Reshaping a minibinder for a CRM domain protein

The target was a CRM domain-containing protein from Deltaproteobacteria, and the sequence used may be just one domain of it. The binding site combined helical surface with loops, including the stretch at the start of the chain.

The target sequence was: MSIERAHVGLVQRLSPNLTGRQRRQLRGLAHELHAVVTIGHSGVTTGVIGSLHDALAAHELVKVKFLDTCEEDLSEAAALITQRTSSSLVQKIGHVLVIYRPDPDEPKLQLVSPK

The starting design, a 70-residue minibinder, was: RLELIRRIVEFVERELEKEEDSPKPFFHYEYEGIPVFVARKRSPKETRYQIWILMPEGKLHLVRVIRLLQ

Co-folded model of the target and the binder:
């Protein structure tokens, strides 16, 4: 077992700013997704952040649904979620958010060129 | 802050030894009140662990990538 190549220290990877083309690409991909995380009346808890992290690590592009019992403002929740998960907001419509975070080492989704 | 991160990584490494045979792709721990999230990714060439922490100021940080080569 070799860990000589382990990355040492603190590395923060933030999602890049997404272009309009990239957002449109991601929204198209998200159309076929089902919500993988649902947020209820307790709102954006540490447990929810953990679930979102797992989903982002697995899928990079994640659809999140807020139940009617959730009292949080969707715009405030989106800001909190993207900050705490280091993700980017792709879409906010109705009670649904779509967020994106590429794998820091090996992104799965191939985004269209920024230009 | 580096010393705290070192202790968290050591703690996670000990906990992951308990999961060597587990198929789980994700692990959630808490160290001194700090949530820790680990993603395990397997490929033919390596097993990779990404260790993330959620600091009190609310931002998720990737603090270590561990690669176990085949």
């Amino acid at each position: 077992m070799s860990i000589e190549r382990a990355h040492v220290g603190l590395v923060q990877r933030l999602s890049p700013n997404l272009t309009g083309r990239q957002r449109r690409q991601l929204r198209g991909l998200a159309h076929e997704l089902h919500a993988v995380v649902t947020i209820g009346h307790s709102g954006v808890t540490t447990g929810v952040i953990g679930s979102l992290h797992d989903a982002l690590a697995a899928h990079e592009l994640v659809k999140v649904k807020f139940l009617d019992t959730c009292e949080e403002d969707l715009s405030e929740a989106a800001a909190l979620i993207t900050q705490r998960t280091s993700s980017s907001l792709v879409q906010k419509i109705g009670h649904v958010l779509v967020i994106y975070r590429p794998d820091p080492d090996e992104p799965k989704l191939q985004l269209v060129s920024p230009k | 802050r580096l010393e705290l991160i070192r202790r968290i990584v050591e703690f996670v490494e000990r906990e992951l030894e308990k999961e060597e045979d587990s198929p789980k792709p994700f692990f959630h721990y808490e160290y001194e009140g700090i949530p820790v999230f680990v993603a395990r990714k397997r490929s033919p060439k390596e097993t990779r662990y990404q260790i993330w922490i959620l600091m009190p100021e609310g931002k998720l940080h990737l603090v270590r990538v561990i690669r176990l080569l085949q």

On the target, the helical part of the site ran from Thr46 to Ala58 and from Gln83 to Thr85. The loops supplied Met1 to Arg13 and a patch holding Arg101, Asp103, Pro104 and Asp105. The binder faced these mainly with four strands.

All structures, and all verdicts on whether binding improved, declined or held, came from computation rather than measurement. Each trial made its replacements in the working design, the best one found up to then.

In the first trial, L54K/V63A, predicted affinity fell sharply. Both residues had offered nonpolar surface, Leu54 to the target's Arg84 and Val63 to its Leu10. Lysine may have put a positive charge too near the arginine, while alanine had less reach. The variant could not be placed reliably on the target, so its new contacts were unknown.

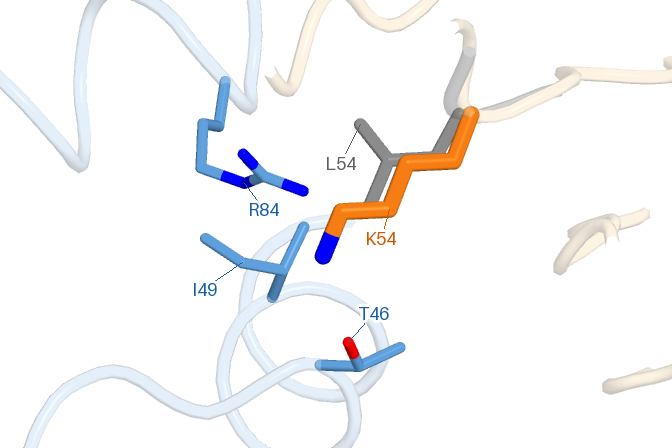
L54K laid onto the earlier pose near target Thr46, Ile49 and Arg84, with the old side chain gray, the new one orange and target residues blue. Each close-up shows one of several predicted models, with close polar atoms joined by dashes; the description keeps to bonds found in a majority of the models.

W52Y/L54W made the modelled interaction much weaker. Trp52 had rested against the target's His53, Arg101 and Pro104, bridging a helix and a loop. Tyrosine's smaller ring may have covered that surface less well, and a tryptophan at nearby position 54 may have crowded it. No dependable complex emerged to show which mattered.

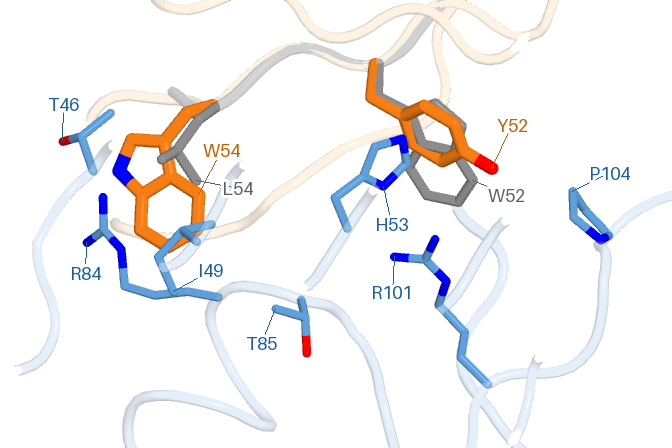
W52Y/L54W laid onto the earlier pose, with target His53, Arg84, Arg101 and Pro104.

With H28R/Q50Y, predicted affinity dropped steeply. His28 had lain against the target's Gly50 and hydrogen-bonded to its Asp54, while Gln50 had hydrogen-bonded to target Asp103 and Asp105. Arginine and tyrosine can also donate hydrogen bonds, but their longer reach may have suited these spots poorly. The binding position became uncertain.

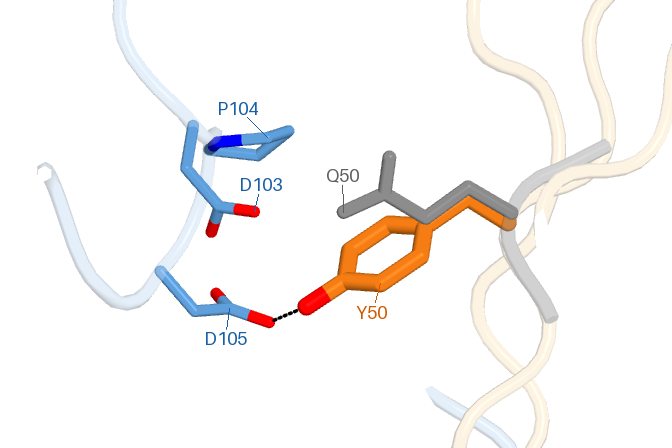
Q50Y beside target Asp103, Pro104 and Asp105.

R48V/E57Q brought a large fall in predicted affinity. Arg48 had formed a salt bridge with the target's Asp105 and touched its Glu106, whereas Glu57 only grazed target Gln83. Losing a positive charge beside an acidic loop seemed the likelier cause, though there was no trustworthy structure to check.

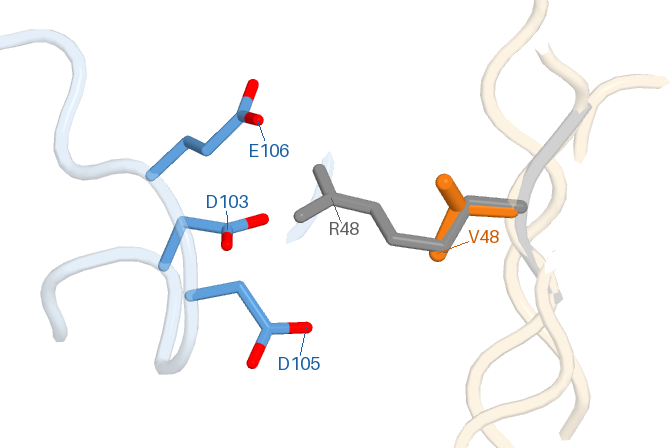
R48V laid onto the earlier pose, near target Asp103, Asp105 and Glu106.

The modelled interaction got far weaker with V65E/I66Y. Val65 had only brushed the target's Ala6, His7 and Asp105, and Ile66 its Ile3 and Ala6. Glutamate might have been repelled by the aspartate, but such light contacts did not explain losing a well-defined complex altogether.

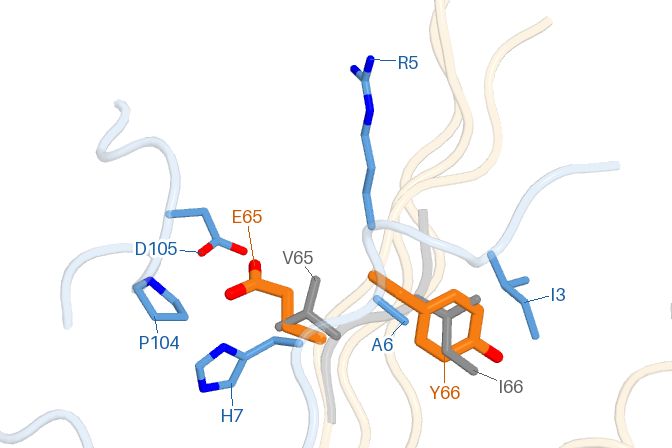
V65E/I66Y laid onto the earlier pose, near target Ile3, Ala6, His7 and Asp105.

After K41F/H61S, predicted affinity was much lower. Lys41 had made a salt bridge to the target's Asp103 and a hydrogen bond to the backbone of its Ala57, and a phenylalanine side chain can make neither. His61 had been only loosely near target Leu10, Val11 and Gln12. The variant found no convincing position.

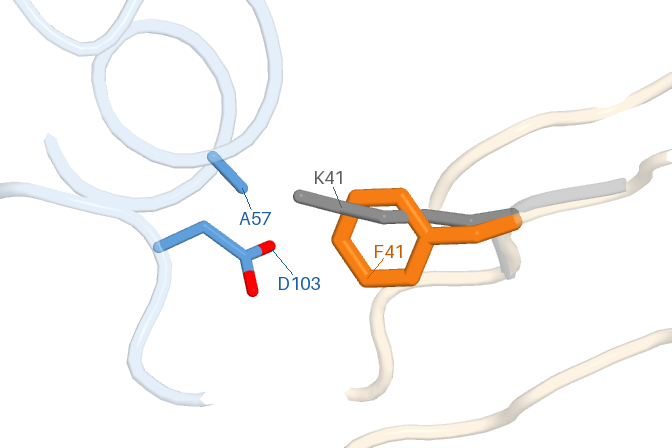
K41F laid onto the earlier pose, with target Ala57 and Asp103.

L54I/E57D also weakened the modelled interaction greatly. Leu54 had leaned on the target's Arg84, and Glu57 had skimmed its Gln83. Isoleucine kept the size but branched closer to the backbone, and aspartate kept the charge on a shorter arm. Why such mild changes left the binding position unresolved was unclear.

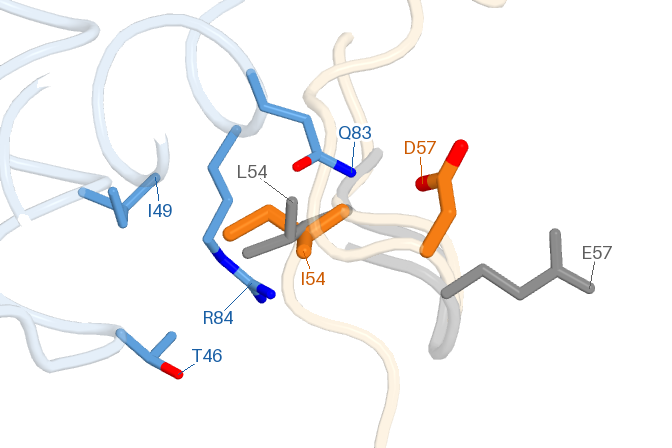
L54I/E57D laid onto the earlier pose, near target Thr46, Ile49, Gln83 and Arg84.

Predicted affinity fell with F26K/R67Y. Phe26 had covered the target's Asp54 and Ala58, while Arg67 had hovered by its first few residues and Asp105. Lysine might have paired with Asp54, but it lacked a flat ring to lay on the helix, which may have counted for more. No reliable arrangement was obtained.

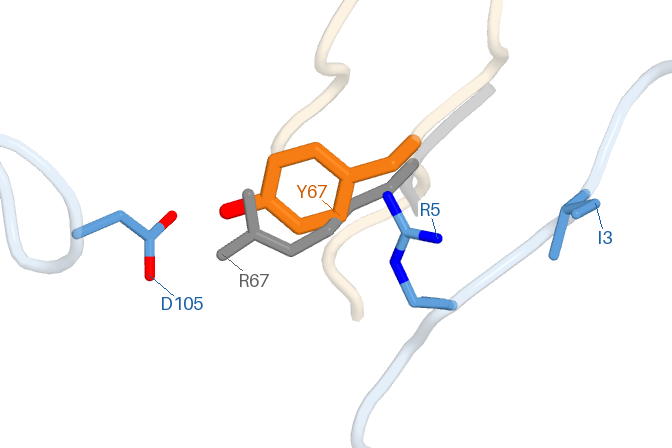
R67Y near target Ile3, Arg5 and Asp105.

For W52V/V63K, the modelled interaction was far weaker. Valine could hardly span the target's His53, Arg101 and Pro104 as Trp52 had, and lysine put a charge where Val63 had met target Leu10. Either could have been costly, and the variant's placement was too doubtful to separate them.

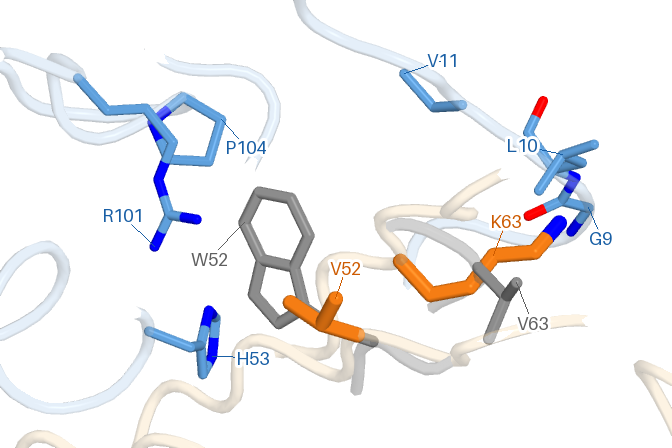
W52V/V63K laid onto the earlier pose, with target Leu10, His53, Arg101 and Pro104.

Q50H/H61E lowered predicted affinity a great deal. Gln50 had bonded to the target's Asp103 and Asp105, a role histidine could in principle share. Glutamate added a negative charge to the fourth strand, close to target Leu10 and Val11. With no credible complex, neither replacement could be singled out.

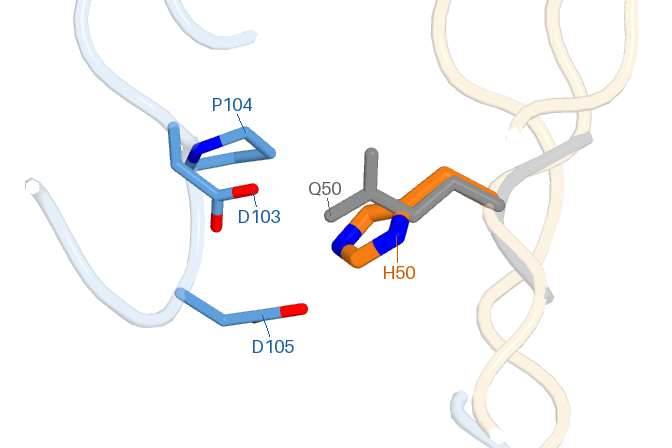
Q50H laid onto the earlier pose, beside target Asp103, Pro104 and Asp105.

With F26H/H61F, the modelled interaction got stronger, and this became the working design. His26 kept a ring against the target's Asp54 and added a hydrogen bond that phenylalanine could not make, though it gave up target Ala58. Phe61 had no consistent partner. Elsewhere, Trp52 reached the target's Leu14 and Arg67 paired with its Glu106, while Leu54 left its Arg84. The new hydrogen bond was a plausible contributor, but the two replacements were never tested apart.

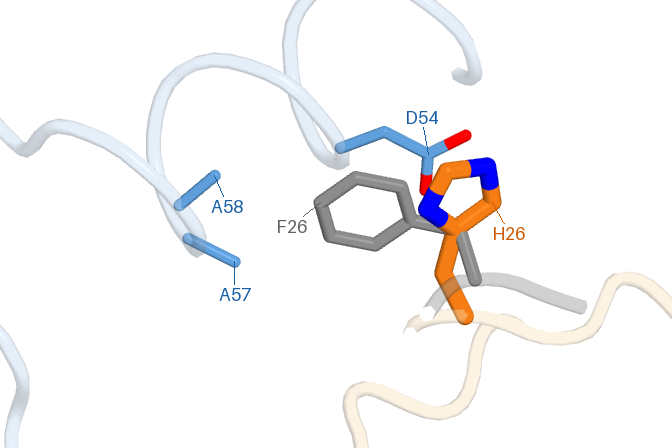
F26H with target Asp54, Ala57 and Ala58.

E13Q/K59A left predicted affinity about the same. Glu13, on the binder's helix, had formed a salt bridge with the target's Arg5, which glutamine lost. Ala59, like the lysine before it, only skirted target Gln83, Arg84 and Ser86. Leu54 regained target Arg84, and His26 lost its hydrogen bond. Neither Glu13 nor Lys59 appeared essential, and the working design stayed unchanged.

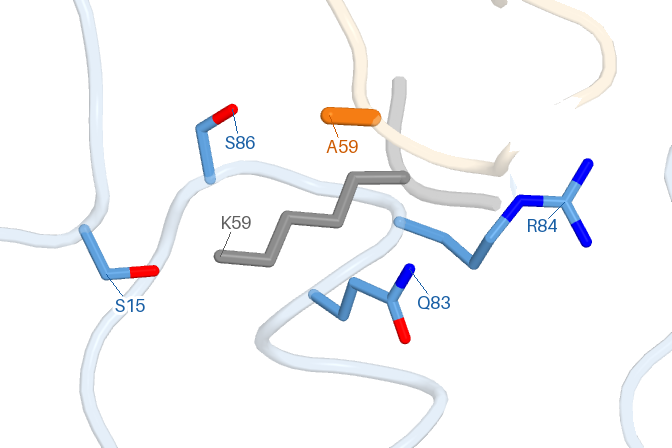
K59A near target Ser15, Gln83, Arg84 and Ser86.

Predicted affinity fell a long way with E13Y/K41W. Tyr13 lost the salt bridge to the target's Arg5. Trp41 lay against target Ala57, but without lysine's backbone hydrogen bond or its salt bridge to target Asp103. Since the previous trial had tolerated losing the Arg5 pairing, the missing lysine was the stronger suspect.

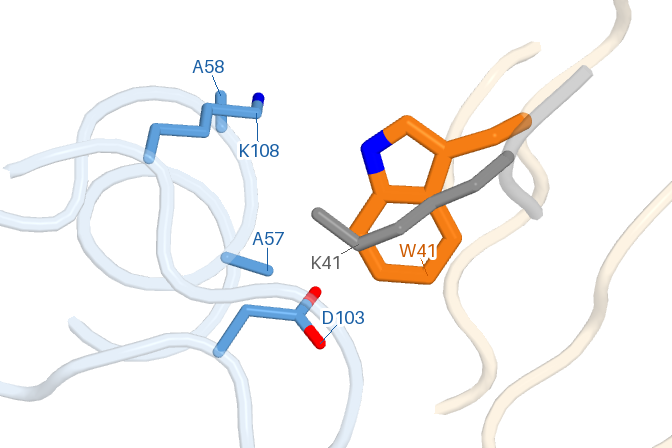
K41W with target Ala57, Ala58, Asp103 and Lys108.

Y29F/Q50Y gave a much weaker modelled interaction. Tyr29 had made no lasting contact with the target, whereas Gln50 had been hydrogen-bonded to its Asp103. Both variants carrying Tyr50 lacked a dependable binding position, suggesting that this large ring fitted the acidic loop badly.

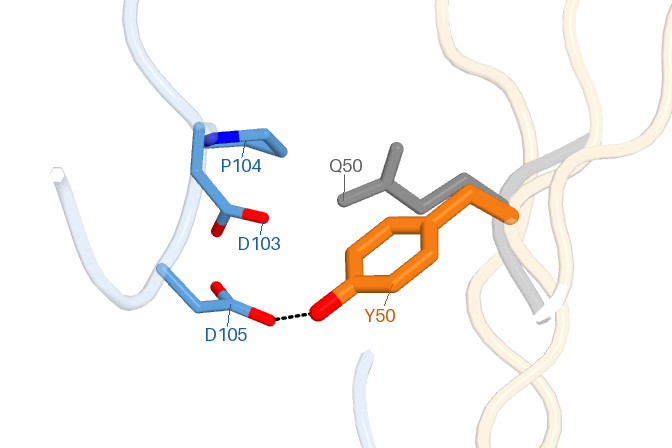
Q50Y next to target Asp103, Pro104 and Asp105.

H26M/K41P reduced predicted affinity. Met26 touched the target's Asp54 and Ala57 but could not replace histidine's hydrogen bond. Pro41 lost lysine's contacts, and proline can also disturb a strand. The binder shifted, with Arg64 gaining a salt bridge to target Asp105 and Arg48 losing one to target Asp103.

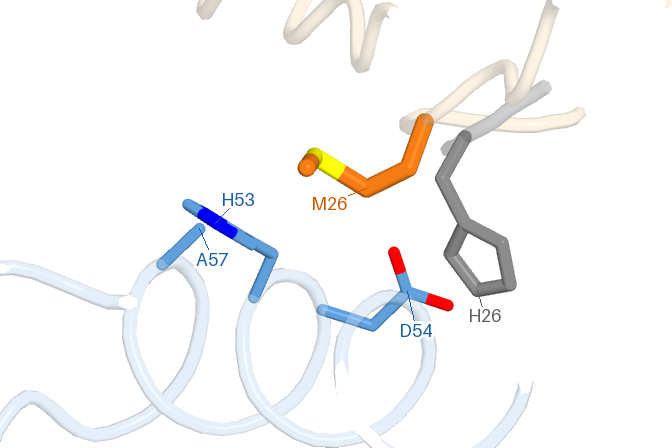
H26M with target His53, Asp54 and Ala57.

The modelled interaction weakened markedly with H28D/R64S. Where His28 had hydrogen-bonded to the target's Asp54, Asp28 set one negative charge beside another, probably an unfavorable meeting. Ser64, like the arginine, stayed at the fringe near target His7. His26 also lost its bond to target Asp54, and Pro35 came away from target Thr46.

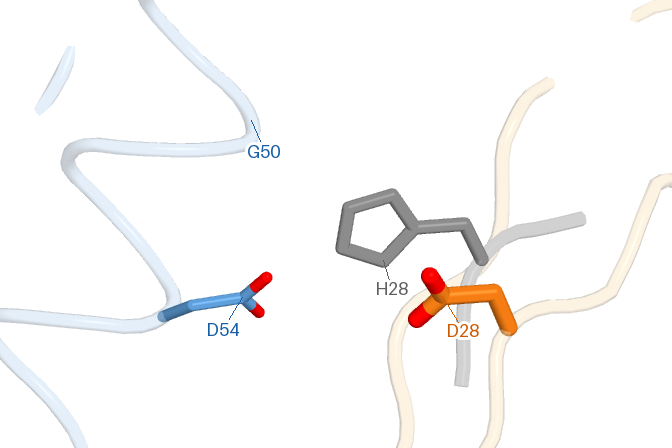
H28D near target Gly50 and Asp54.

With Q50H/K59N, predicted affinity rose greatly, and the pair was carried into the working design. Gln50 had bonded to the target's Asp103, while His50 lay against its Pro104 and bonded to its Asp105. A compact polar ring could plausibly serve both the proline and the acid. Asn59 merely brushed target Gln12. Phe37 gained target Ile49, Trp52 gained target Arg13 and Leu54 returned to target Arg84, although His26 lost its hydrogen bond.

Q50H had earlier accompanied a large predicted loss when paired with H61E in the starting design. Its effect therefore seemed to depend on the surrounding residues, or had been masked by that glutamate, and it could not take sole credit here.

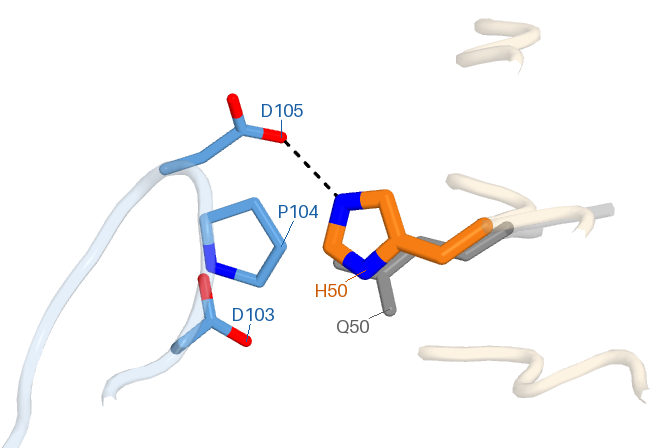
Q50H with target Asp103, Pro104 and Asp105.

H28Y/G58Y made the modelled interaction far weaker. His28 had by now been hydrogen-bonding both to the target's Asp54 and to the backbone of its Gly50. Tyr28 lost both bonds and met target Thr46 instead. Tyr58 touched target Gln12, where glycine had been near target Gln83, and His50 left target Pro104. The added bulk seemed to displace useful contacts.

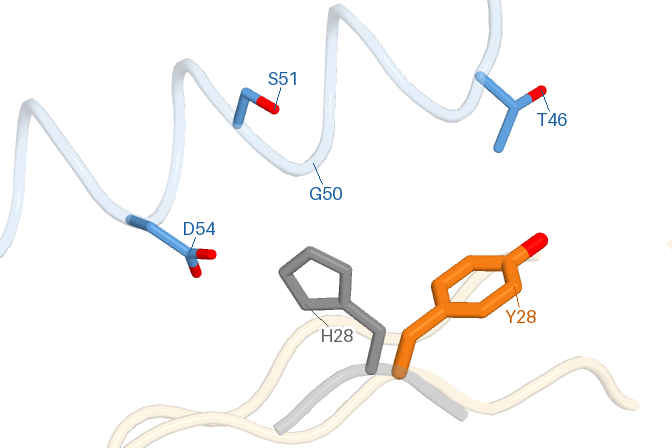
H28Y near target Thr46, Gly50, Ser51 and Asp54.

Predicted affinity fell with H28A/P35I. Ala28 held none of histidine's contacts, while Ile35 rested on the target's Thr46 just as proline had. His26 recovered its hydrogen bond to target Asp54, apparently without making up the difference. The loss of His28 was the likelier cause, in keeping with the other variants at that position.

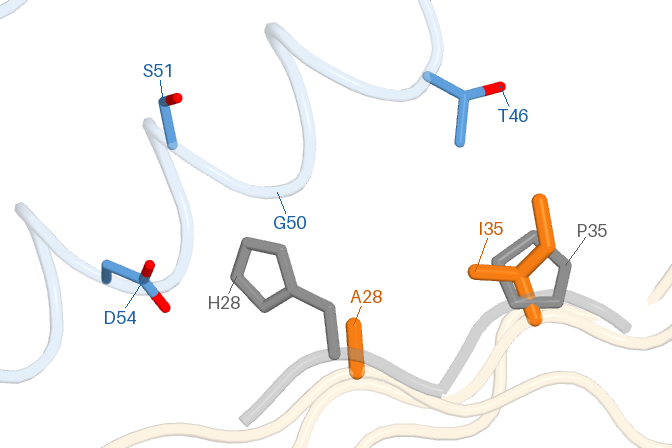
H28A/P35I with target Thr46, Gly50, Ser51 and Asp54.

The best design overall carried F26H/Q50H/K59N/H61F. Its predicted affinity was far higher than that of the starting design, and its interface was modelled with confidence.

Its sequence was: RLELIRRIVEFVERELEKEEDSPKPHFHYEYEGIPVFVARKRSPKETRYHIWILMPEGNLFLVRVIRLLQ

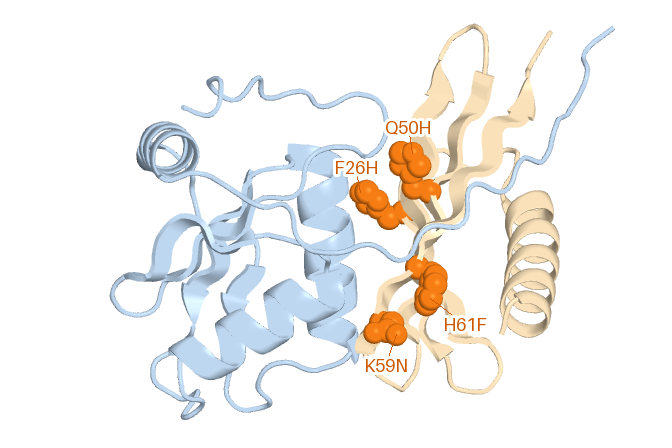
The whole final complex, with the target pale blue, the binder pale orange and side chains that differ from the start as orange spheres.

Along the target's helix, the predictions favored compact rings. Binder His28 fitted against target Gly50 and Asp54 with hydrogen bonds to both, and variants with arginine, aspartate, tyrosine or alanine there all did worse. His26 added packing on target Asp54, while Phe37 covered target Ile49, Gly50 and His53. In the middle, the broad ring of Trp52 spanned target Arg13, His53, Arg101 and Pro104, with Leu54 nearby on target Arg84.

At the target's acidic loop, the predictions favored positive charges and hydrogen-bond donors: Lys41 for Asp103, Arg48 and Arg64 for Asp105, and His50 for Pro104 and Asp105, at least alongside Asn59 and Phe61. The binder's fourth strand lay along the start of the target chain, with Leu60 and Leu62 making backbone hydrogen bonds to target Arg13 and Val11. Nonpolar side chains suited this stretch, with Phe61 on target Leu10 and Gln12, Val63 on target Val8 and Val65 on target Ala6.

Because replacements always came in pairs, these preferences remained inferences. The predictions argued against an acid facing target Asp54, tyrosine at binder position 50, anything smaller in place of Trp52, losing the charge of Lys41 or Arg48, and putting charges at positions 61, 63 or 65.